# A helical minibinder at the acidic edge of a DUF866 protein

The target was a DUF866 domain protein from the saccharomyceta group of fungi.

Target sequence: MFALMLKAELQGVTNLRPDDSEENPFWYTFKVQCTSCRETHANTVGVSRFENNEISGSRGEANFVWKCKNCKRESSATIKAAPISYEQAEPAKAQKLLEFDCRGLEFTEFVPEGEWLADAIDTKTKFSAIELTDGEWYDYDDKAGEEVSIKDLVWEIKRS

The starting binder had 64 residues, with two helices joined by a loop.

Starting sequence: QRRRRADEERRQRLRNAKLLALLGRLAVRIRARRGGRVSRSLRRFQERILEIYQENMREMRQRQ

Structure prediction before any mutation:
Amino acid sequence: MFALMLKAELQGVTNLRPDDSEENPFWYTFKVQCTSCRETHANTVGVSRFENNEISGSRGEANFVWKCKNCKRESSATIKAAPISYEQAEPAKAQKLLEFDCRGLEFTEFVPEGEWLADAIDTKTKFSAIELTDGEWYDYDDKAGEEVSIKDLVWEIKRS
Amino acid sequence: QRRRRADEERRQRLRNAKLLALLGRLAVRIRARRGGRVSRSLRRFQERILEIYQENMREMRQRQ
Repeated sequence: MFALMLKAELQGVTNLRPDDSEENPFWYTFKVQCTSCRETHANTVGVSRFENNEISGSRGEANFVWKCKNCKRESSATIKAAPISYEQAEPAKAQKLLEFDCRGLEFTEFVPEGEWLADAIDTKTKFSAIELTDGEWYDYDDKAGEEVSIKDLVWEIKRS
Repeated sequence: QRRRRADEERRQRLRNAKLLALLGRLAVRIRARRGGRVSRSLRRFQERILEIYQENMREMRQRQ
């Protein structure tokens, strides 16, 4: 079992999470390494927790089934549960966002593509279509009359 | 009532002054990244604040 961890500096917002539902699936973007041949692949892959793909030679399914271009072995990954929101904290701390199983592959890096959601701490303002790929995000809470932000994002994949 | 309109106009002017001050600070932040990367998010934020300010100024002029 592995976990995707986030540590980030949140100002004026909390409840940071991917915009991930069955109607609008979020695609988690990872760099991947084959554990059989140790090849690290240049292209990223996307994993959705709503995909069901057959595993060859098995009655099982996984969210992601992948064939290493170097050694031709088939590998798989499955996201175990819905993502957990990241809550503002002072000081910022690492928090688990996602748990997943991998068989035959290892995710070496997470790329925060896609759209994210967050809520204002002190008002009812909701923020959507948040992009985090530049490692920072800024917006304005009209109800509070204040700048809000998400900065200094650090992603880590670790065994849980 | 005239007092209520004057109070509303004062509050709007204060909000616009704060937005203008924020625009000034954003310009400084963006210049401070000279030679480095100015994130797309920071540029879009500057544009969004400018749009809010301009819309507020248009609304104030329409009520004059």

The site comprised target strand residues E136, W137, Y138, D139, Y140, G145 and E147, with E131, D134, D142 and A144 in loops. It thus offered aromatic rings amid many negative charges. All structures and binding effects described here were computed, and none was measured. In each round, swaps were made in the best design so far, called the parent.

## 1. I52M

Binder I52, in helix 2, only grazed target Y140 and D142. Swapping it for methionine was predicted to stabilize the complex, and the variant became the parent.

M52 packed against both residues, probably because its longer, flexible chain reached farther. Binder R15 gained packing and a salt bridge with D142, while binder S41 traded a hydrogen bond to the Y138 backbone for one to D134.

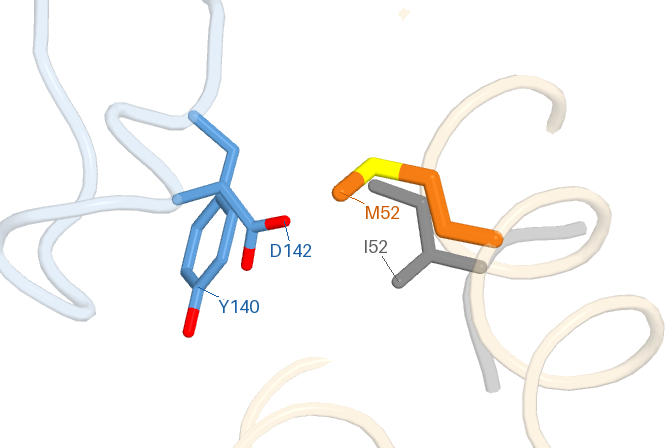
I52M beside target Y140 and D142, with the old side chain gray, the new one orange and target residues blue. These views use one predicted model apiece and draw its polar contacts as dashes; the text goes by what most predictions agree on, which may be fewer bonds.

## 2. R37G

R37 lay in the binder's loop, without lasting target contact. The glycine variant ranked worse and was dropped.

G37 made no steady contact either, but the binder docked differently. Direct contacts did not explain the loss.

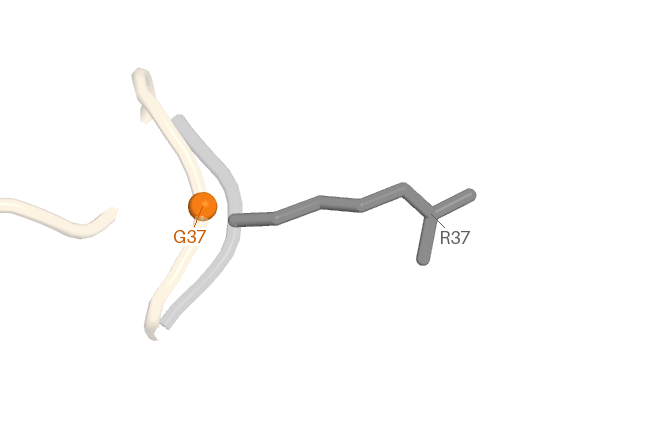
R37G, with the old binder laid onto the new pose and no target residue close enough to draw.

## 3. S39T

Binder loop residue S39 packed against target E136 and hydrogen-bonded to it. The calculation disfavored threonine here, and the parent was kept.

The pose changed, and T39 hydrogen-bonded to Y140 instead. Since threonine retains the hydroxyl, the loss may have reflected the altered docking more than the local chemistry.

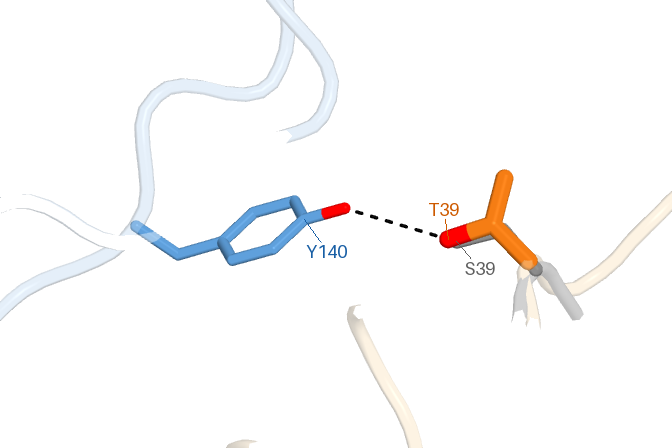
S39T near target Y140, with the old binder laid onto the new pose.

## 4. S41A

Early in helix 2, binder S41 hydrogen-bonded through its backbone to target D134, and both packed on E136 and bonded to its backbone. With alanine, the modelled interaction got weaker, and the swap was discarded.

A41 rested on Y140 in a different pose. The serine hydroxyl had probably helped hold the helix in register with the target strand.

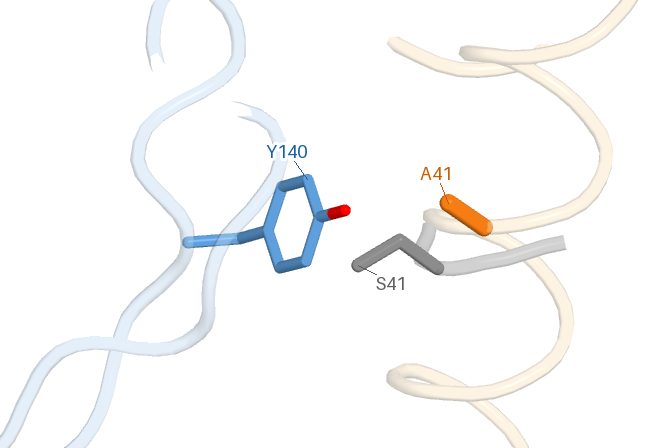
S41A near target Y140, with the old binder laid onto the new pose.

## 5. L19Q and R40E

Binder L19, in helix 1, packed on target Y140. R40, in helix 2, formed a salt bridge with E131 and a backbone hydrogen bond to D134. Together the swaps were expected to reduce affinity sharply, and neither was kept.

Q19 still lay against Y140, but E40 merely brushed D134, and binder R15 lost its packing on D142. Charge repulsion at position 40 and poorer nonpolar cover for Y140 were both plausible, but could not be separated.

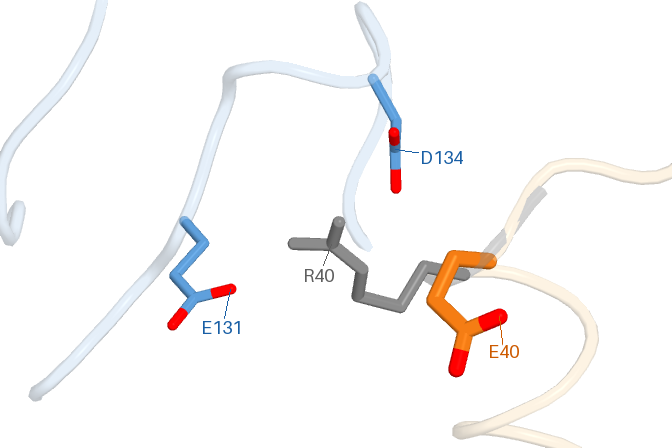
R40E with target E131 and D134.

## 6. R15Q and M52V

Binder R15, in helix 1, packed and formed a salt bridge with target D142, while M52 covered Y140 and D142. This double swap ranked far worse, so the parent stayed.

Q15 scarcely reached Y140 and D142, and V52 had no steady contact. Losing both charge and reach probably loosened this end of the interface, though each swap's share was unknown.

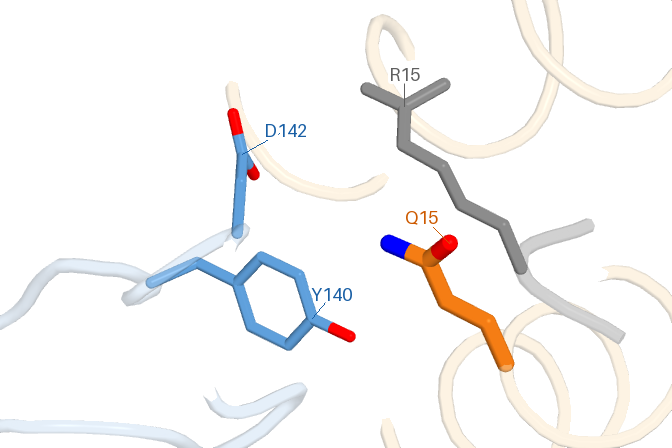
R15Q with target Y140 and D142.

## 7. R33H

Late in helix 1, binder R33 formed a salt bridge with target E136. Histidine left the ranking about the same and was not adopted.

H33 hydrogen-bonded to D142 in a different pose. The salt bridge may have been dispensable, although the rearrangement complicated that reading.

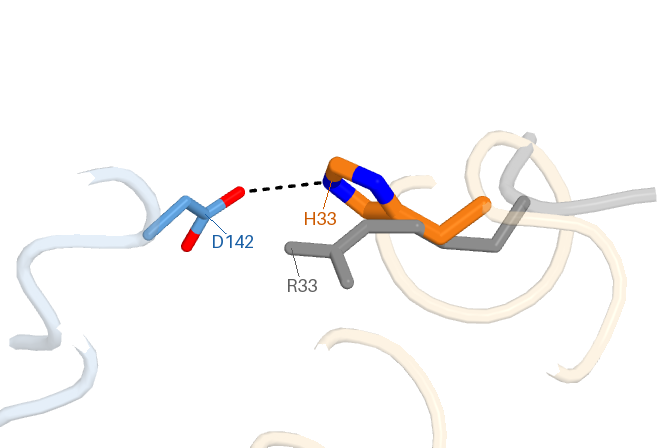
R33H near target D142, with the old binder laid onto the new pose.

## 8. L42W

Binder L42, in helix 2, sat against target Y138. Tryptophan was predicted to destabilize the complex severely and was rejected.

W42 still packed on Y138, so no lost contact accounted for the result. Its large, rigid ring may have fitted poorly in a space suited to leucine.

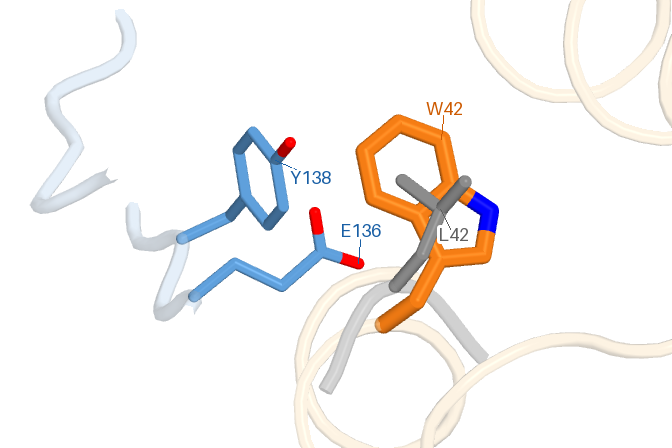
L42W with target E136 and Y138.

## 9. R15K

This swap exchanged one positive side chain for another where binder R15 packed and paired with target D142. The modelled interaction got weaker, and arginine was retained.

K15 preserved the salt bridge but not the packing. Charge alone seemed insufficient, with arginine's broad, flat guanidinium group probably supplying useful contact surface.

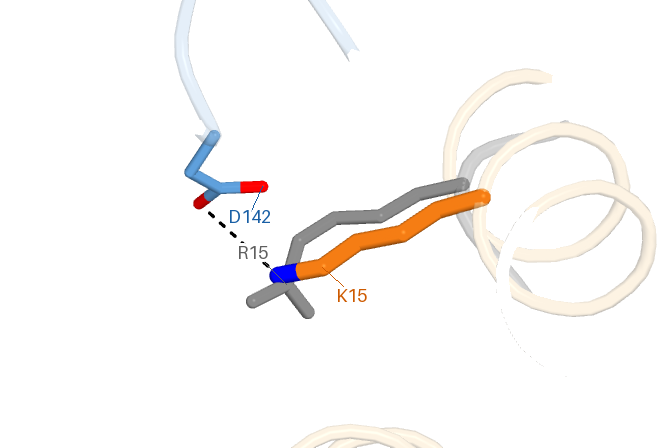
R15K with target D142.

## 10. R33F

Phenylalanine replaced binder R33, the salt-bridge partner of target E136. The swap was disfavored by the calculation and set aside.

F33 found no steady partner, and the pose shifted. Histidine had given up the same bridge without evident cost, so the bulky nonpolar ring or the particular new pose was the likelier cause.

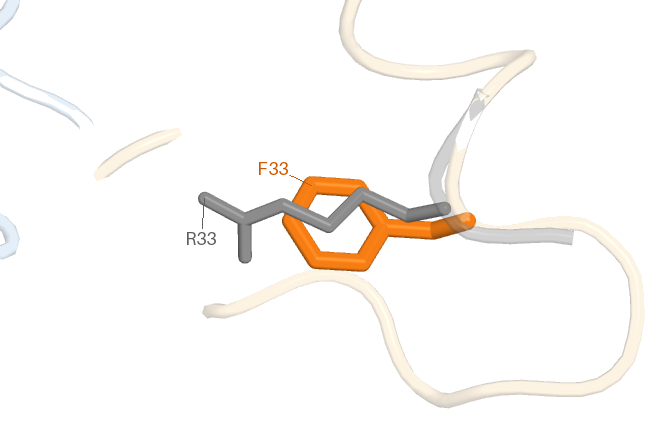
R33F, with the old binder laid onto the new pose and no target residue close enough to draw.

## 11. Q12L and I49V

Binder Q12, in helix 1, had no lasting target contact, whereas I49, in helix 2, packed on target Y140. The pair was expected to enhance affinity, and both swaps entered the parent.

Neither L12 nor V49 touched the target steadily, so the contacts left the gain unexplained. Packing within the binder may have changed, but neither swap could be credited alone.

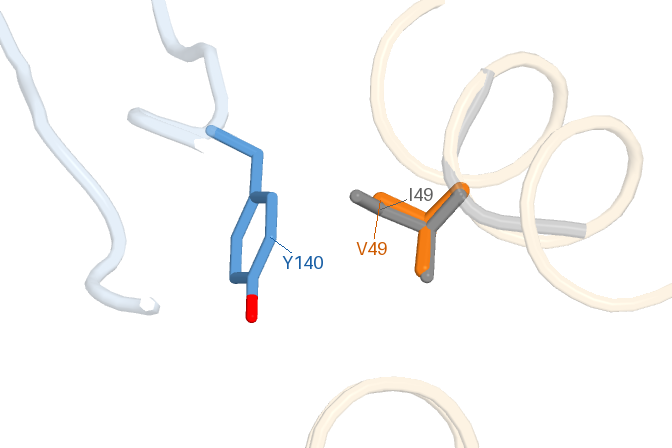
I49V with target Y140.

## 12. R15Y and R40K

Binder R15 still packed and paired with target D142, while R40 in this parent only skimmed D134. The calculation strongly disfavored the combination, which was abandoned.

Y15 packed on Y140 instead, and K40 made a backbone hydrogen bond to D134. Losing the D142 salt bridge was a plausible cause, consistent with the earlier swaps at position 15, but an effect of K40 could not be excluded.

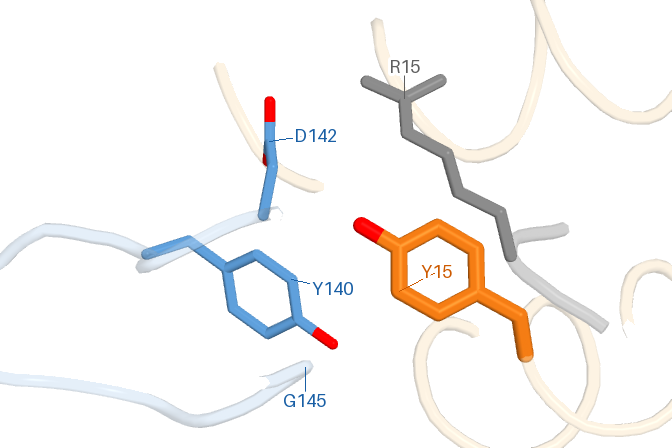
R15Y with target Y140, D142 and G145.

## 13. R33L

Binder R33, still paired with target E136, was swapped for leucine. Predicted binding was essentially unchanged, and the parent stood.

L33 made no steady target contact. Taken with the histidine result, this suggested that the bridge added little, perhaps because exposed charges are well solvated even when apart.

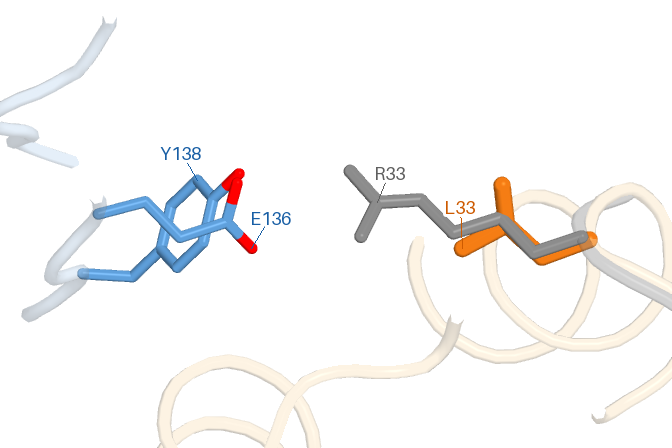
R33L with target E136 and Y138.

## 14. S39T

In the current parent, binder S39 packed on target D134 and E136 and hydrogen-bonded to E136. The threonine variant ranked better and became the new parent.

T39 preserved these contacts, and binder S41 gained packing on D134. The added methyl group may have tightened the junction of loop and helix. In round 3, before Q12L and I49V, the same swap had changed the pose and ranked worse, so its value appeared to depend on the surrounding sequence.

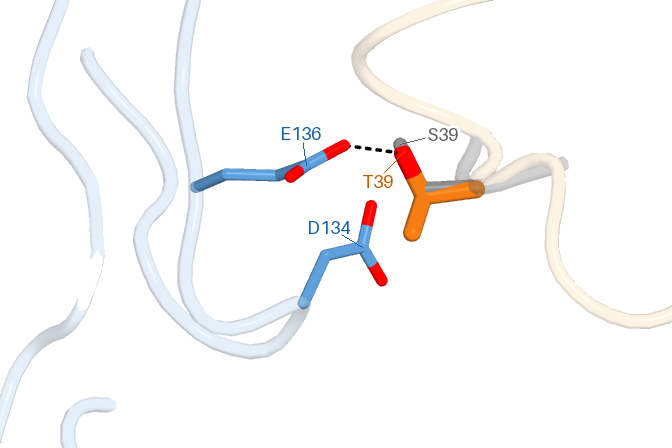
S39T with target D134 and E136.

## 15. R2P and R37G

Neither binder R2, at the start of helix 1, nor loop residue R37 had a steady target partner. Replacing both made little difference to the ranking, and the swaps were not carried forward.

P2 and G37 likewise made no lasting contact. R37G alone had been disfavored in round 2; the newer parent may have tolerated it better, or R2P may have offset it.

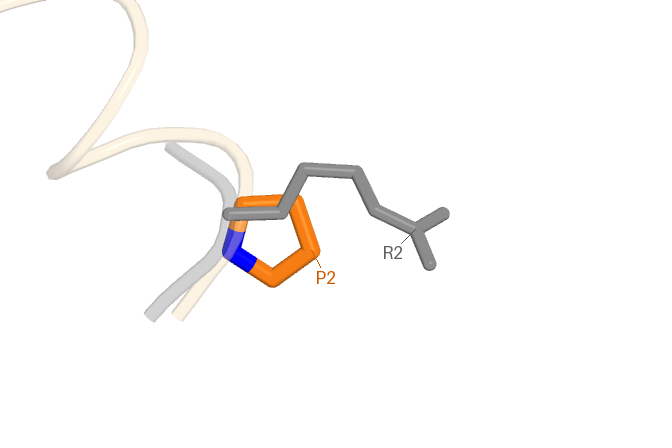
R2P, with no target residue close enough to draw.

## 16. L50R

Binder L50, in helix 2, did not steadily touch the target. With arginine there, the modelled interaction got much weaker, and leucine was kept.

R50 gained no partner despite the acidic site, and the binder docked differently. The leucine may have supported packing between the helices, which a charged side chain would disturb.

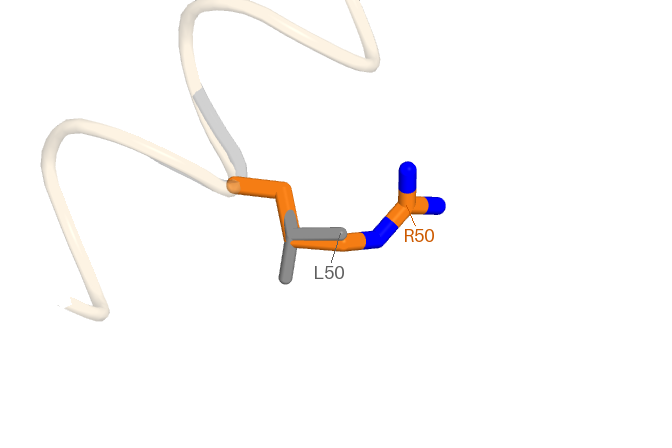
L50R, with the old binder laid onto the new pose and no target residue close enough to draw.

## 17. F45V

Binder F45, in the middle of helix 2, lay across target Y138, D139, Y140 and E147. Valine was predicted to destabilize the complex greatly and was not retained.

V45 kept these partners except E147. Binder K18 lost its packing on G145, and S41 its hydrogen bonds to D134. New contacts from binder R25, R29 and S41 to target E146, Y138 and W137, respectively, did not compensate. The small side chain probably could not fill the space occupied by the ring.

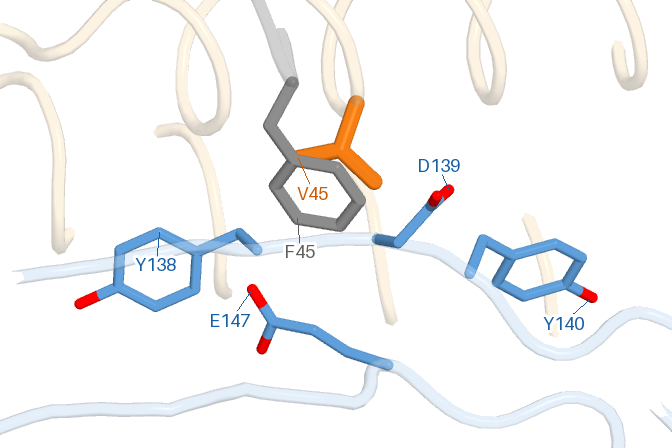
F45V with target Y138, D139, Y140 and E147.

## The final design and the target's preferences

The best design emerged in round 14 and carried Q12L, S39T, I49V and I52M. It ranked far better than the start, and its interface was predicted with confidence.

Final sequence: QRRRRADEERRLRLRNAKLLALLGRLAVRIRARRGGRVTRSLRRFQERVLEMYQENMREMRQRQ

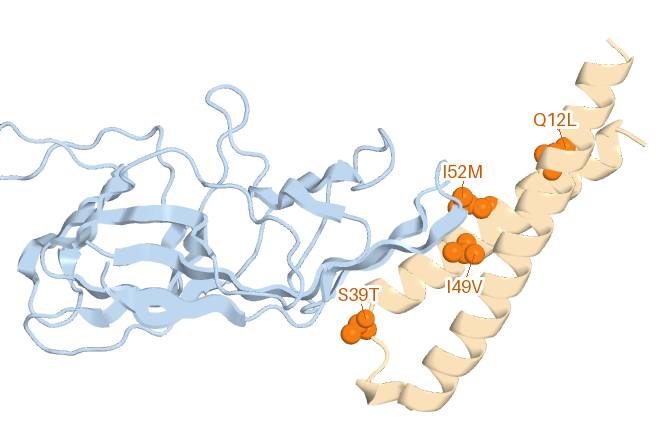
The final complex, with the target pale blue, the binder pale orange and side chains that differ from the start as orange spheres.

The predictions favored nonpolar side chains of fitting size over the target's tyrosines: a broad ring at binder position 45, leucine at 42 against Y138, and a long methionine at 52 against Y140 and D142. Binder L19 and L22 also covered Y140, though neither was varied alone.

Among the polar contacts, the calculations favored arginine at 15 for D142, serine at 41 for D134 and E136, and threonine beside it at 39 once L12 and V49 were present. Binder R29, R44 and R48 paired with target E147, E131 and D139 but went untested, while R33's bridge to E136 appeared dispensable.

The predictions argued against shrinking F45, enlarging L42, removing the S41 hydroxyl, or placing phenylalanine at 33 or arginine at 50, and less conclusively against an acid at 40. Overall, they favored a close nonpolar fit over Y138 and Y140, bordered by hydroxyl groups and well-placed arginines facing the target's carboxylates.